User: A glutamate on a strand near the target's C-terminus sits amid the lysines and asparagines of this site. What makes an antibody Fv suit that surface?
The target is a carboxypeptidase-like regulatory domain-containing protein from Bacteroidales: MKKLAVILIATILAANVVSARNDDKKEAKSSNTSSMVKTIKGVVVDKTTGEGLAGASVMVNDKVIYTDFEGNFSVKLSEPKAKIRVGLISYSTTELEINKNLNELKVELDAVE
The starting Fv is: VH: QVQLQESGAELVRPGASVKLSCKASGYTFTNYFMNWVKQRPGQGLEWIGNIFPYDGDTNYNQKFKDKATLTVDKSSNTAYIQLSSPTSEDSAVYYCTRNEITSAYWGQGTTLTVSA VL: DIQLTQSPALMSASPGEKVTMTCSASSSISYVYWYQQKPRSSPKPWIYLTSKLASGVPARFSGSGSGTSYSLTISSMEAEDAATYYCQQRYLYPLTFGGGTKLELK

Here is the predicted structure of the unmutated complex.
Amino acid sequence: MKKLAVILIATILAANVVSARNDDKKEAKSSNTSSMVKTIKGVVVDKTTGEGLAGASVMVNDKVIYTDFEGNFSVKLSEPKAKIRVGLISYSTTELEINKNLNELKVELDAVE
Amino acid sequence: QVQLQESGAELVRPGASVKLSCKASGYTFTNYFMNWVKQRPGQGLEWIGNIFPYDGDTNYNQKFKDKATLTVDKSSNTAYIQLSSPTSEDSAVYYCTRNEITSAYWGQGTTLTVSA
Amino acid sequence: DIQLTQSPALMSASPGEKVTMTCSASSSISYVYWYQQKPRSSPKPWIYLTSKLASGVPARFSGSGSGTSYSLTISSMEAEDAATYYCQQRYLYPLTFGGGTKLELK
């Protein structure tokens, strides 16, 4: 129940961005080029416990989203590569490079003292 | 409840193009990639590709790029796979699937038989 | 492409035996998914995120691994566990499955 509600909220945000741009196009294209926006999904977890980390920030190209109750996130990538920065209070920030070939990934955060 | 209902079994002659369907219900069709998976009799699973129904964005396994074409009809919540110039190598069960980080939903599969 | 190699391709176990099968990736990945498939049925989600059991999966199943090496373990074989098990990676496109491990009841 609550998982579906969180997923819908994240999907709505992504859909709103995509929807606004797609509504400007009158002609549907049956096939898209490799330069199109790609969706990358992931989960942020505590490296020691493996538990999903809710409310972690995921920054991609100066835009920030937050992980859901289970630590899940979804980002869109319009360029071939980007750096993402993932952070949460009481955890070390992690940076990693993502690209259009990625589909799903796990980001592990180390707790700090 | 998420359901993926696939079209019925097909028997085709070599070379006769065929289009298989997957009707989705129980979720917002346009918000999730639809994947297609091939399984030949007694063999393993091969991912063919996926499509994002909102804008038609596709990702193909290079092995299937010249064989399969993925499309959707948003008004009927239906995804399609079209197989060009079928051969006996294309005789298989074809599954549509919707992936989540914590699960997956699978159609019941469509058996395609390409007769000699 | 990331190749997943499952070992062994075929194995047998008697009721009560511990079963372990492996899934090796050609390069490092974040996690694997496992599926159980019985004849004339679609694959069923079995283990996700390497180690978490899907709904309805008996507690005798477990998954582990990291990097390039992953495994599925049954602590005590039961007749209903006879099936083919597939691993899947969803880290990089193209998504890939292992070749499967067929587990038979001895």

Reply: The structures and outcomes here all come from prediction, with nothing measured at the bench. Numbering is sequential along each chain, and the glutamate is target E104. Each variant is compared with the template, the best design so far.

User: What does light-chain Y31D/L49K do? Y31 in CDR-L1 hydrogen-bonds to target E104 and packs against L105 and K106, while L49 in CDR-L2 grazes V43.

Reply: It is strongly disfavored by the calculation, and no reliable pose emerges. Replacing a ring with an acid beside E104 may be costly, but either change could be responsible.

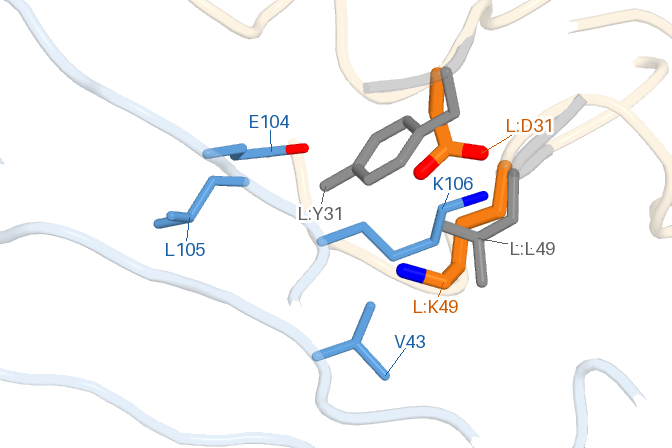
Light-chain Y31D/L49K near target V43 and E104–K106, with old side chains gray, new ones orange and target residues blue. These views use one predicted model apiece and draw its polar contacts as dashes; a bond that most other predictions lack is treated as absent in the text.

User: How about heavy-chain D55Q with light-chain R90D/Y91I/Y93Q? D55 has no steady contact. The others, in CDR-L3, make backbone hydrogen bonds along target N101–E104, and R90 salt-bridges E104.

Reply: This is predicted to weaken binding greatly, leaving the pose uncertain. Charge reversal facing E104 and lost aromatic packing are both plausible causes.

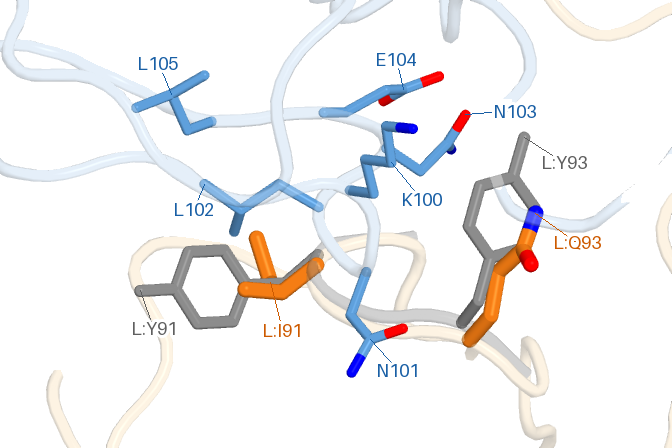
Light-chain Y91I/Y93Q beside target K100–L105.

User: And light-chain Y33G? That CDR-L1 tyrosine hydrogen-bonds to target E104.

Reply: The change is favored by the calculation and enters the template. G33 makes no steady contact, but the pose shifts and heavy-chain E100 salt-bridges target K41, although light-chain R90 also nears that like charge. Removing the ring may let the Fv settle better.

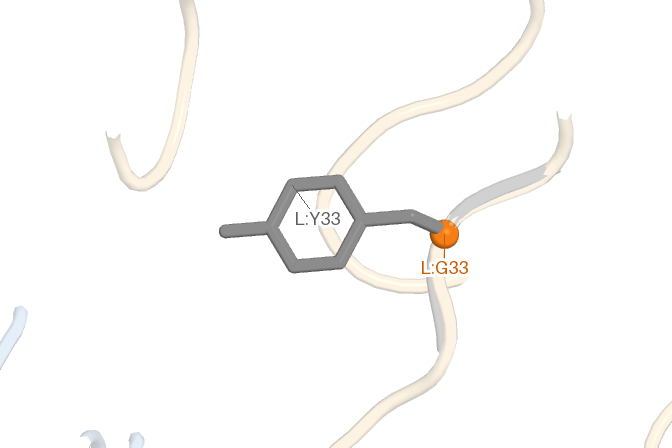
Light-chain Y33G, with no target residue close enough to draw.

User: What about light-chain S30R? This CDR-L1 serine touches target L105 and hydrogen-bonds to the K106 backbone.

Reply: Arginine is predicted to weaken binding sharply, with no dependable pose. It may be too long for a spot so near the target backbone.

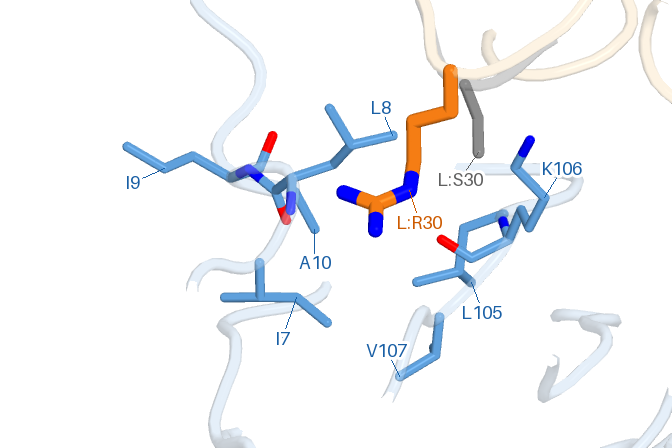
Light-chain S30R near target L105–V107 and I7–A10.

User: Suppose heavy-chain D57Q joins light-chain Y31D. D57 in CDR-H2 now only brushes target V37 and K38, while Y31 hydrogen-bonds to E104 and packs against K106.

Reply: The pair is disfavored by the calculation. Q57 reaches target K38 and the T39 backbone, but D31 hardly meets K106, and light-chain S30 loses its contacts. The CDR-L1 losses may outweigh the heavy-chain gain.

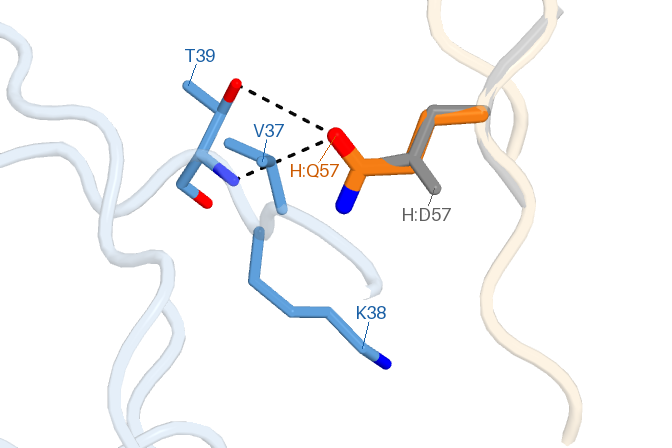
Heavy-chain D57Q beside target V37, K38 and T39.

User: How does heavy-chain I101Q fare? The CDR-H3 isoleucine lies against target K41, G42, V43 and E104.

Reply: It is heavily disfavored by the calculation. Glutamine hydrogen-bonds to the target L105 backbone but loses K41 as the pose moves. This patch probably prefers a compact, nonpolar side chain.

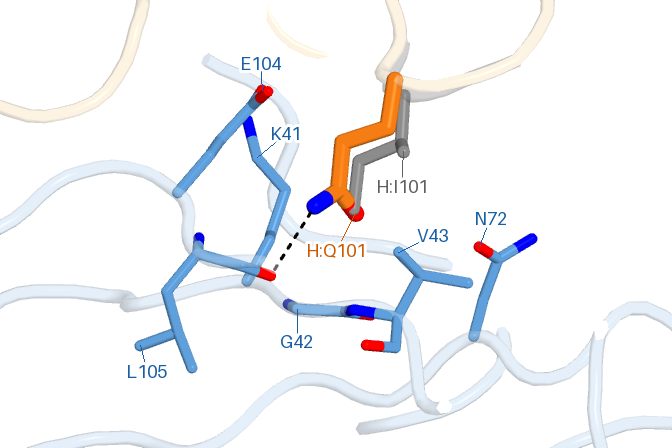
Heavy-chain I101Q among target K41–V43, E104 and L105.

User: What if light-chain S30E replaces the serine that meets target L105 and the K106 backbone?

Reply: That is predicted to weaken binding severely, and no convincing pose forms. Since both charges fare badly, size may matter more than sign.

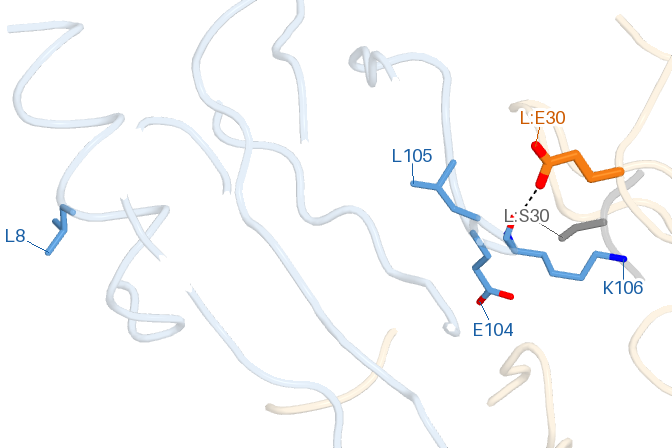
Light-chain S30E near target L8 and E104–K106.

User: And heavy-chain D57W, where aspartate skims target V37 and K38?

Reply: Tryptophan is disfavored by the calculation. It rests on target M36 in a shifted pose, apparently a poor fit for the polar surface around K38.

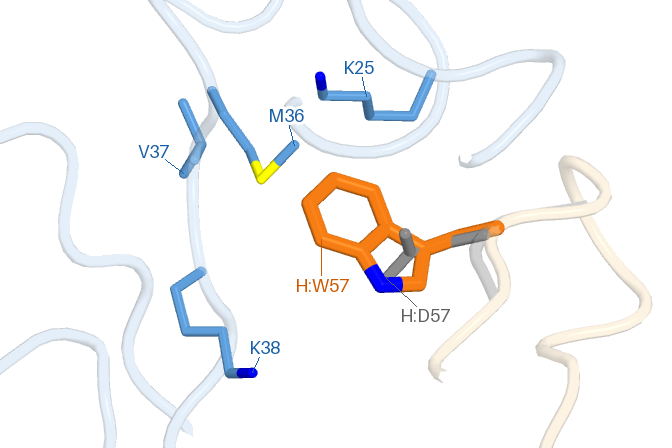
Heavy-chain D57W near target K25 and M36–K38.

User: What does light-chain S30L make of the serine's place against target L105 and K106?

Reply: It is strongly disfavored by the calculation, with no trustworthy pose. An uncharged side chain failing too suggests crowding, perhaps along with loss of the hydroxyl.

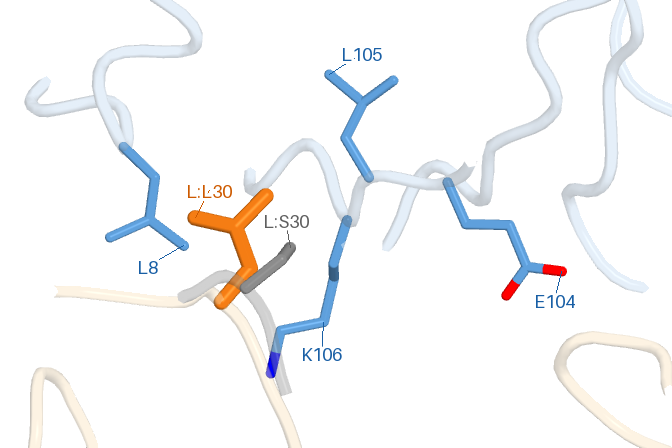
Light-chain S30L near target L8 and E104–K106.

User: How about heavy-chain D57E, given the aspartate's faint contact with target V37 and K38?

Reply: It is predicted to strengthen binding greatly and joins the template. E57 packs against target K38 and T39, hydrogen-bonding to T39's backbone and side chain. The extra methylene likely supplies reach while keeping an acid near the lysine.

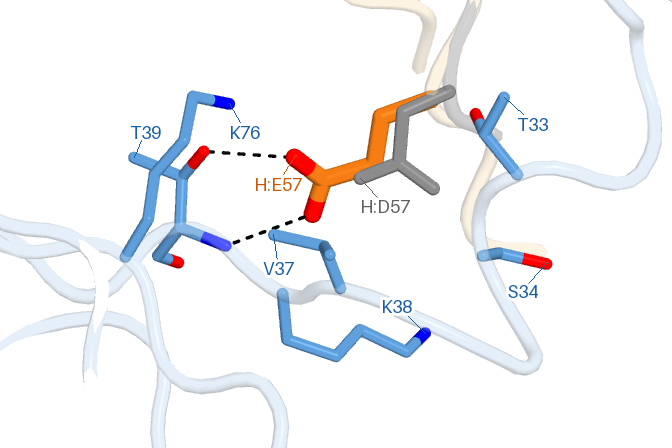
Heavy-chain D57E beside target V37, K38 and T39.

User: What about light-chain Y31F/L95N? Y31 hydrogen-bonds to target E104 and touches K106, and L95 in CDR-L3 leans on N103.

Reply: Together they are favored by the calculation, so both carry forward. F31 spans target E104–K106, N95 hydrogen-bonds to N103, and light-chain R90 is no longer near K41. Ring packing and amide pairing could each help.

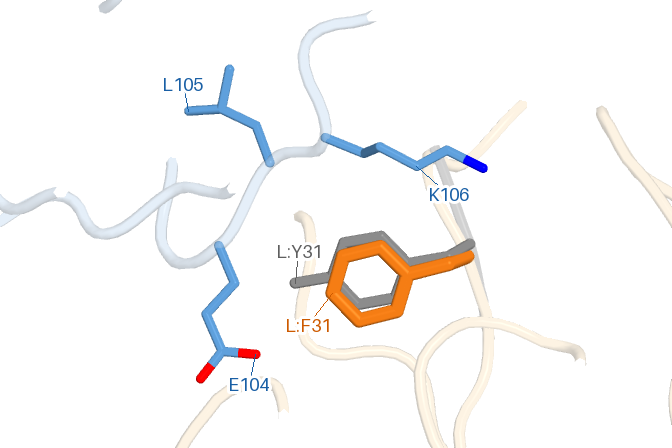
Light-chain Y31F against target E104, L105 and K106.

User: And light-chain S30T? The serine still hydrogen-bonds to the target K106 backbone.

Reply: Predicted binding is about unchanged, so the template keeps serine. Threonine preserves that bond and packs against K106, consistent with room for a small hydroxyl side chain.

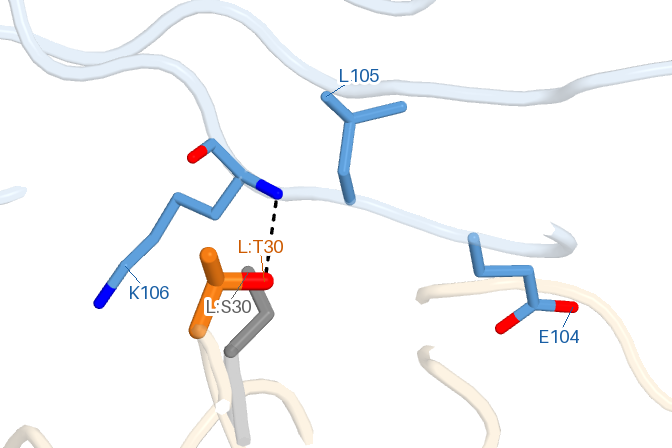
Light-chain S30T beside target E104–K106.

User: What happens with light-chain L92N? This CDR-L3 leucine rests on target N101 and L102.

Reply: The calculation is essentially indifferent, and the template stands. Asparagine only grazes those residues, suggesting that the leucine's packing contributes little.

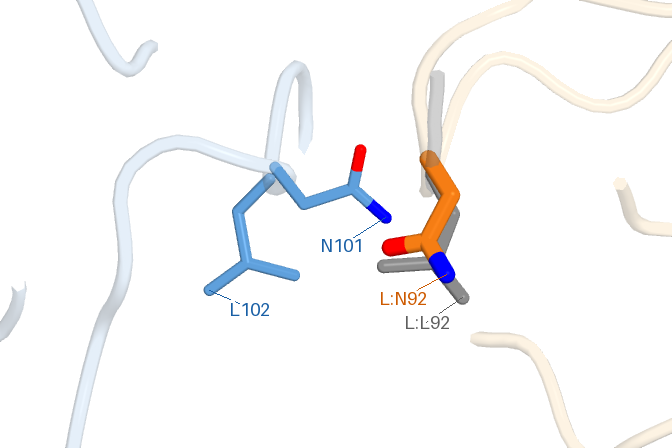
Light-chain L92N next to target N101 and L102.

User: Consider heavy-chain Y54E/E100G/I101P with light-chain L92N. Y54 in CDR-H2 has no steady contact, E100 salt-bridges target K41, I101 covers K41–V43 and E104, and L92 touches N101 and L102.

Reply: The combination is predicted to strengthen binding and becomes the template. E54 salt-bridges target K76, P101 keeps the isoleucine's contacts, and G100 and N92 make only faint ones. The E100 salt bridge goes and heavy-chain E57 keeps only its backbone bond to T39, but heavy-chain N31 and F52 now meet K41. The new charge pair or a reshaped CDR-H3 may explain the gain, though neither is isolated.

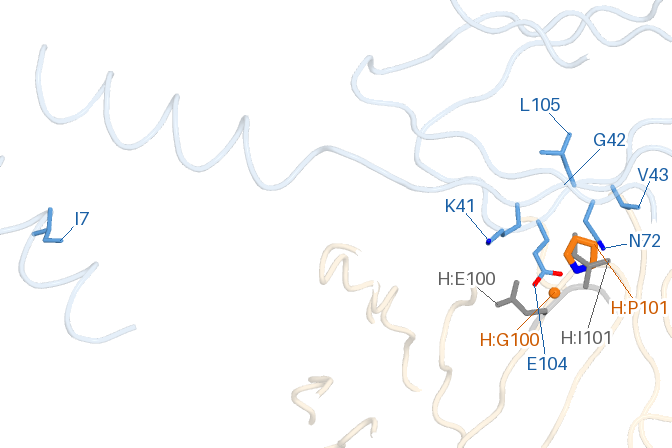
Heavy-chain E100G/I101P near target K41–V43 and E104.

User: And light-chain R90F? The arginine meets target E104 through packing, a backbone hydrogen bond and a salt bridge.

Reply: A large loss follows in the prediction: the change is strongly disfavored. Phenylalanine keeps the packing and backbone bond but cannot pair with the charge, and other contacts loosen. The salt bridge probably anchors the interface.

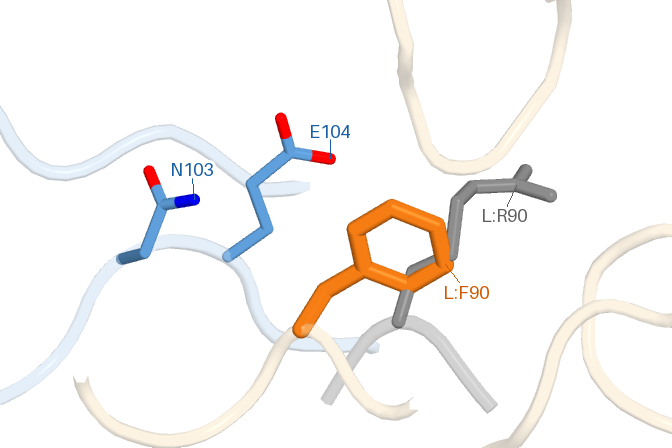
Light-chain R90F beside target N103 and E104.

User: Which design is best overall?

Reply: It carries heavy-chain Y54E/D57E/E100G/I101P and light-chain Y31F/Y33G/L92N/L95N. It is predicted to bind far more strongly than the start, with a confidently modelled interface.
Its sequence is: VH: QVQLQESGAELVRPGASVKLSCKASGYTFTNYFMNWVKQRPGQGLEWIGNIFPEDGETNYNQKFKDKATLTVDKSSNTAYIQLSSPTSEDSAVYYCTRNGPTSAYWGQGTTLTVSA VL: DIQLTQSPALMSASPGEKVTMTCSASSSISFVGWYQQKPRSSPKPWIYLTSKLASGVPARFSGSGSGTSYSLTISSMEAEDAATYYCQQRYNYPNTFGGGTKLELK

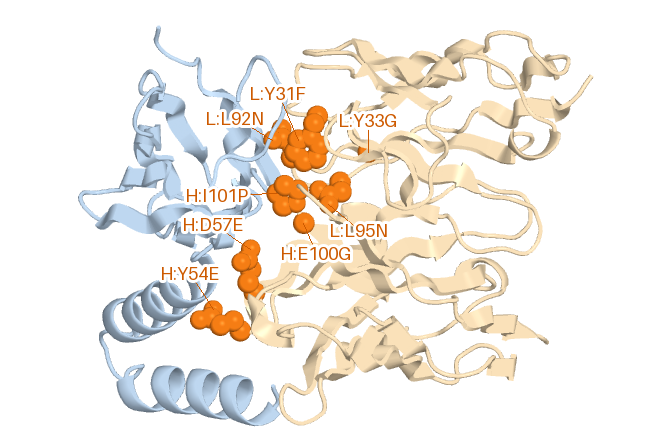
The final complex, with the target pale blue, the binder pale orange and changed side chains as orange spheres.

User: So what does this target want from a binder?

Reply: The predictions favor light-chain R90 paired with target E104, with light-chain Y91 and Y93 lying along N101–L105 and bonding backbone to backbone. In CDR-L1 they favor serine or threonine at 30, an aromatic ring at 31 and glycine over tyrosine at 33. Light-chain 92 is tolerant, and asparagine at 95 can bond to target N103.

On the heavy chain, they favor a compact nonpolar residue at 101 over target K41–V43, and glutamate at 57 reaching K38 and T39. Acids at 54 and 55 meet target K76 in the best model, though their separate worth is unknown.

They disfavor larger side chains at light-chain 30, losing the positive charge at light-chain 90, glutamine at heavy-chain 101 and tryptophan at heavy-chain 57. Aspartate at light-chain 31 also looks unwise, although it appears only alongside other changes.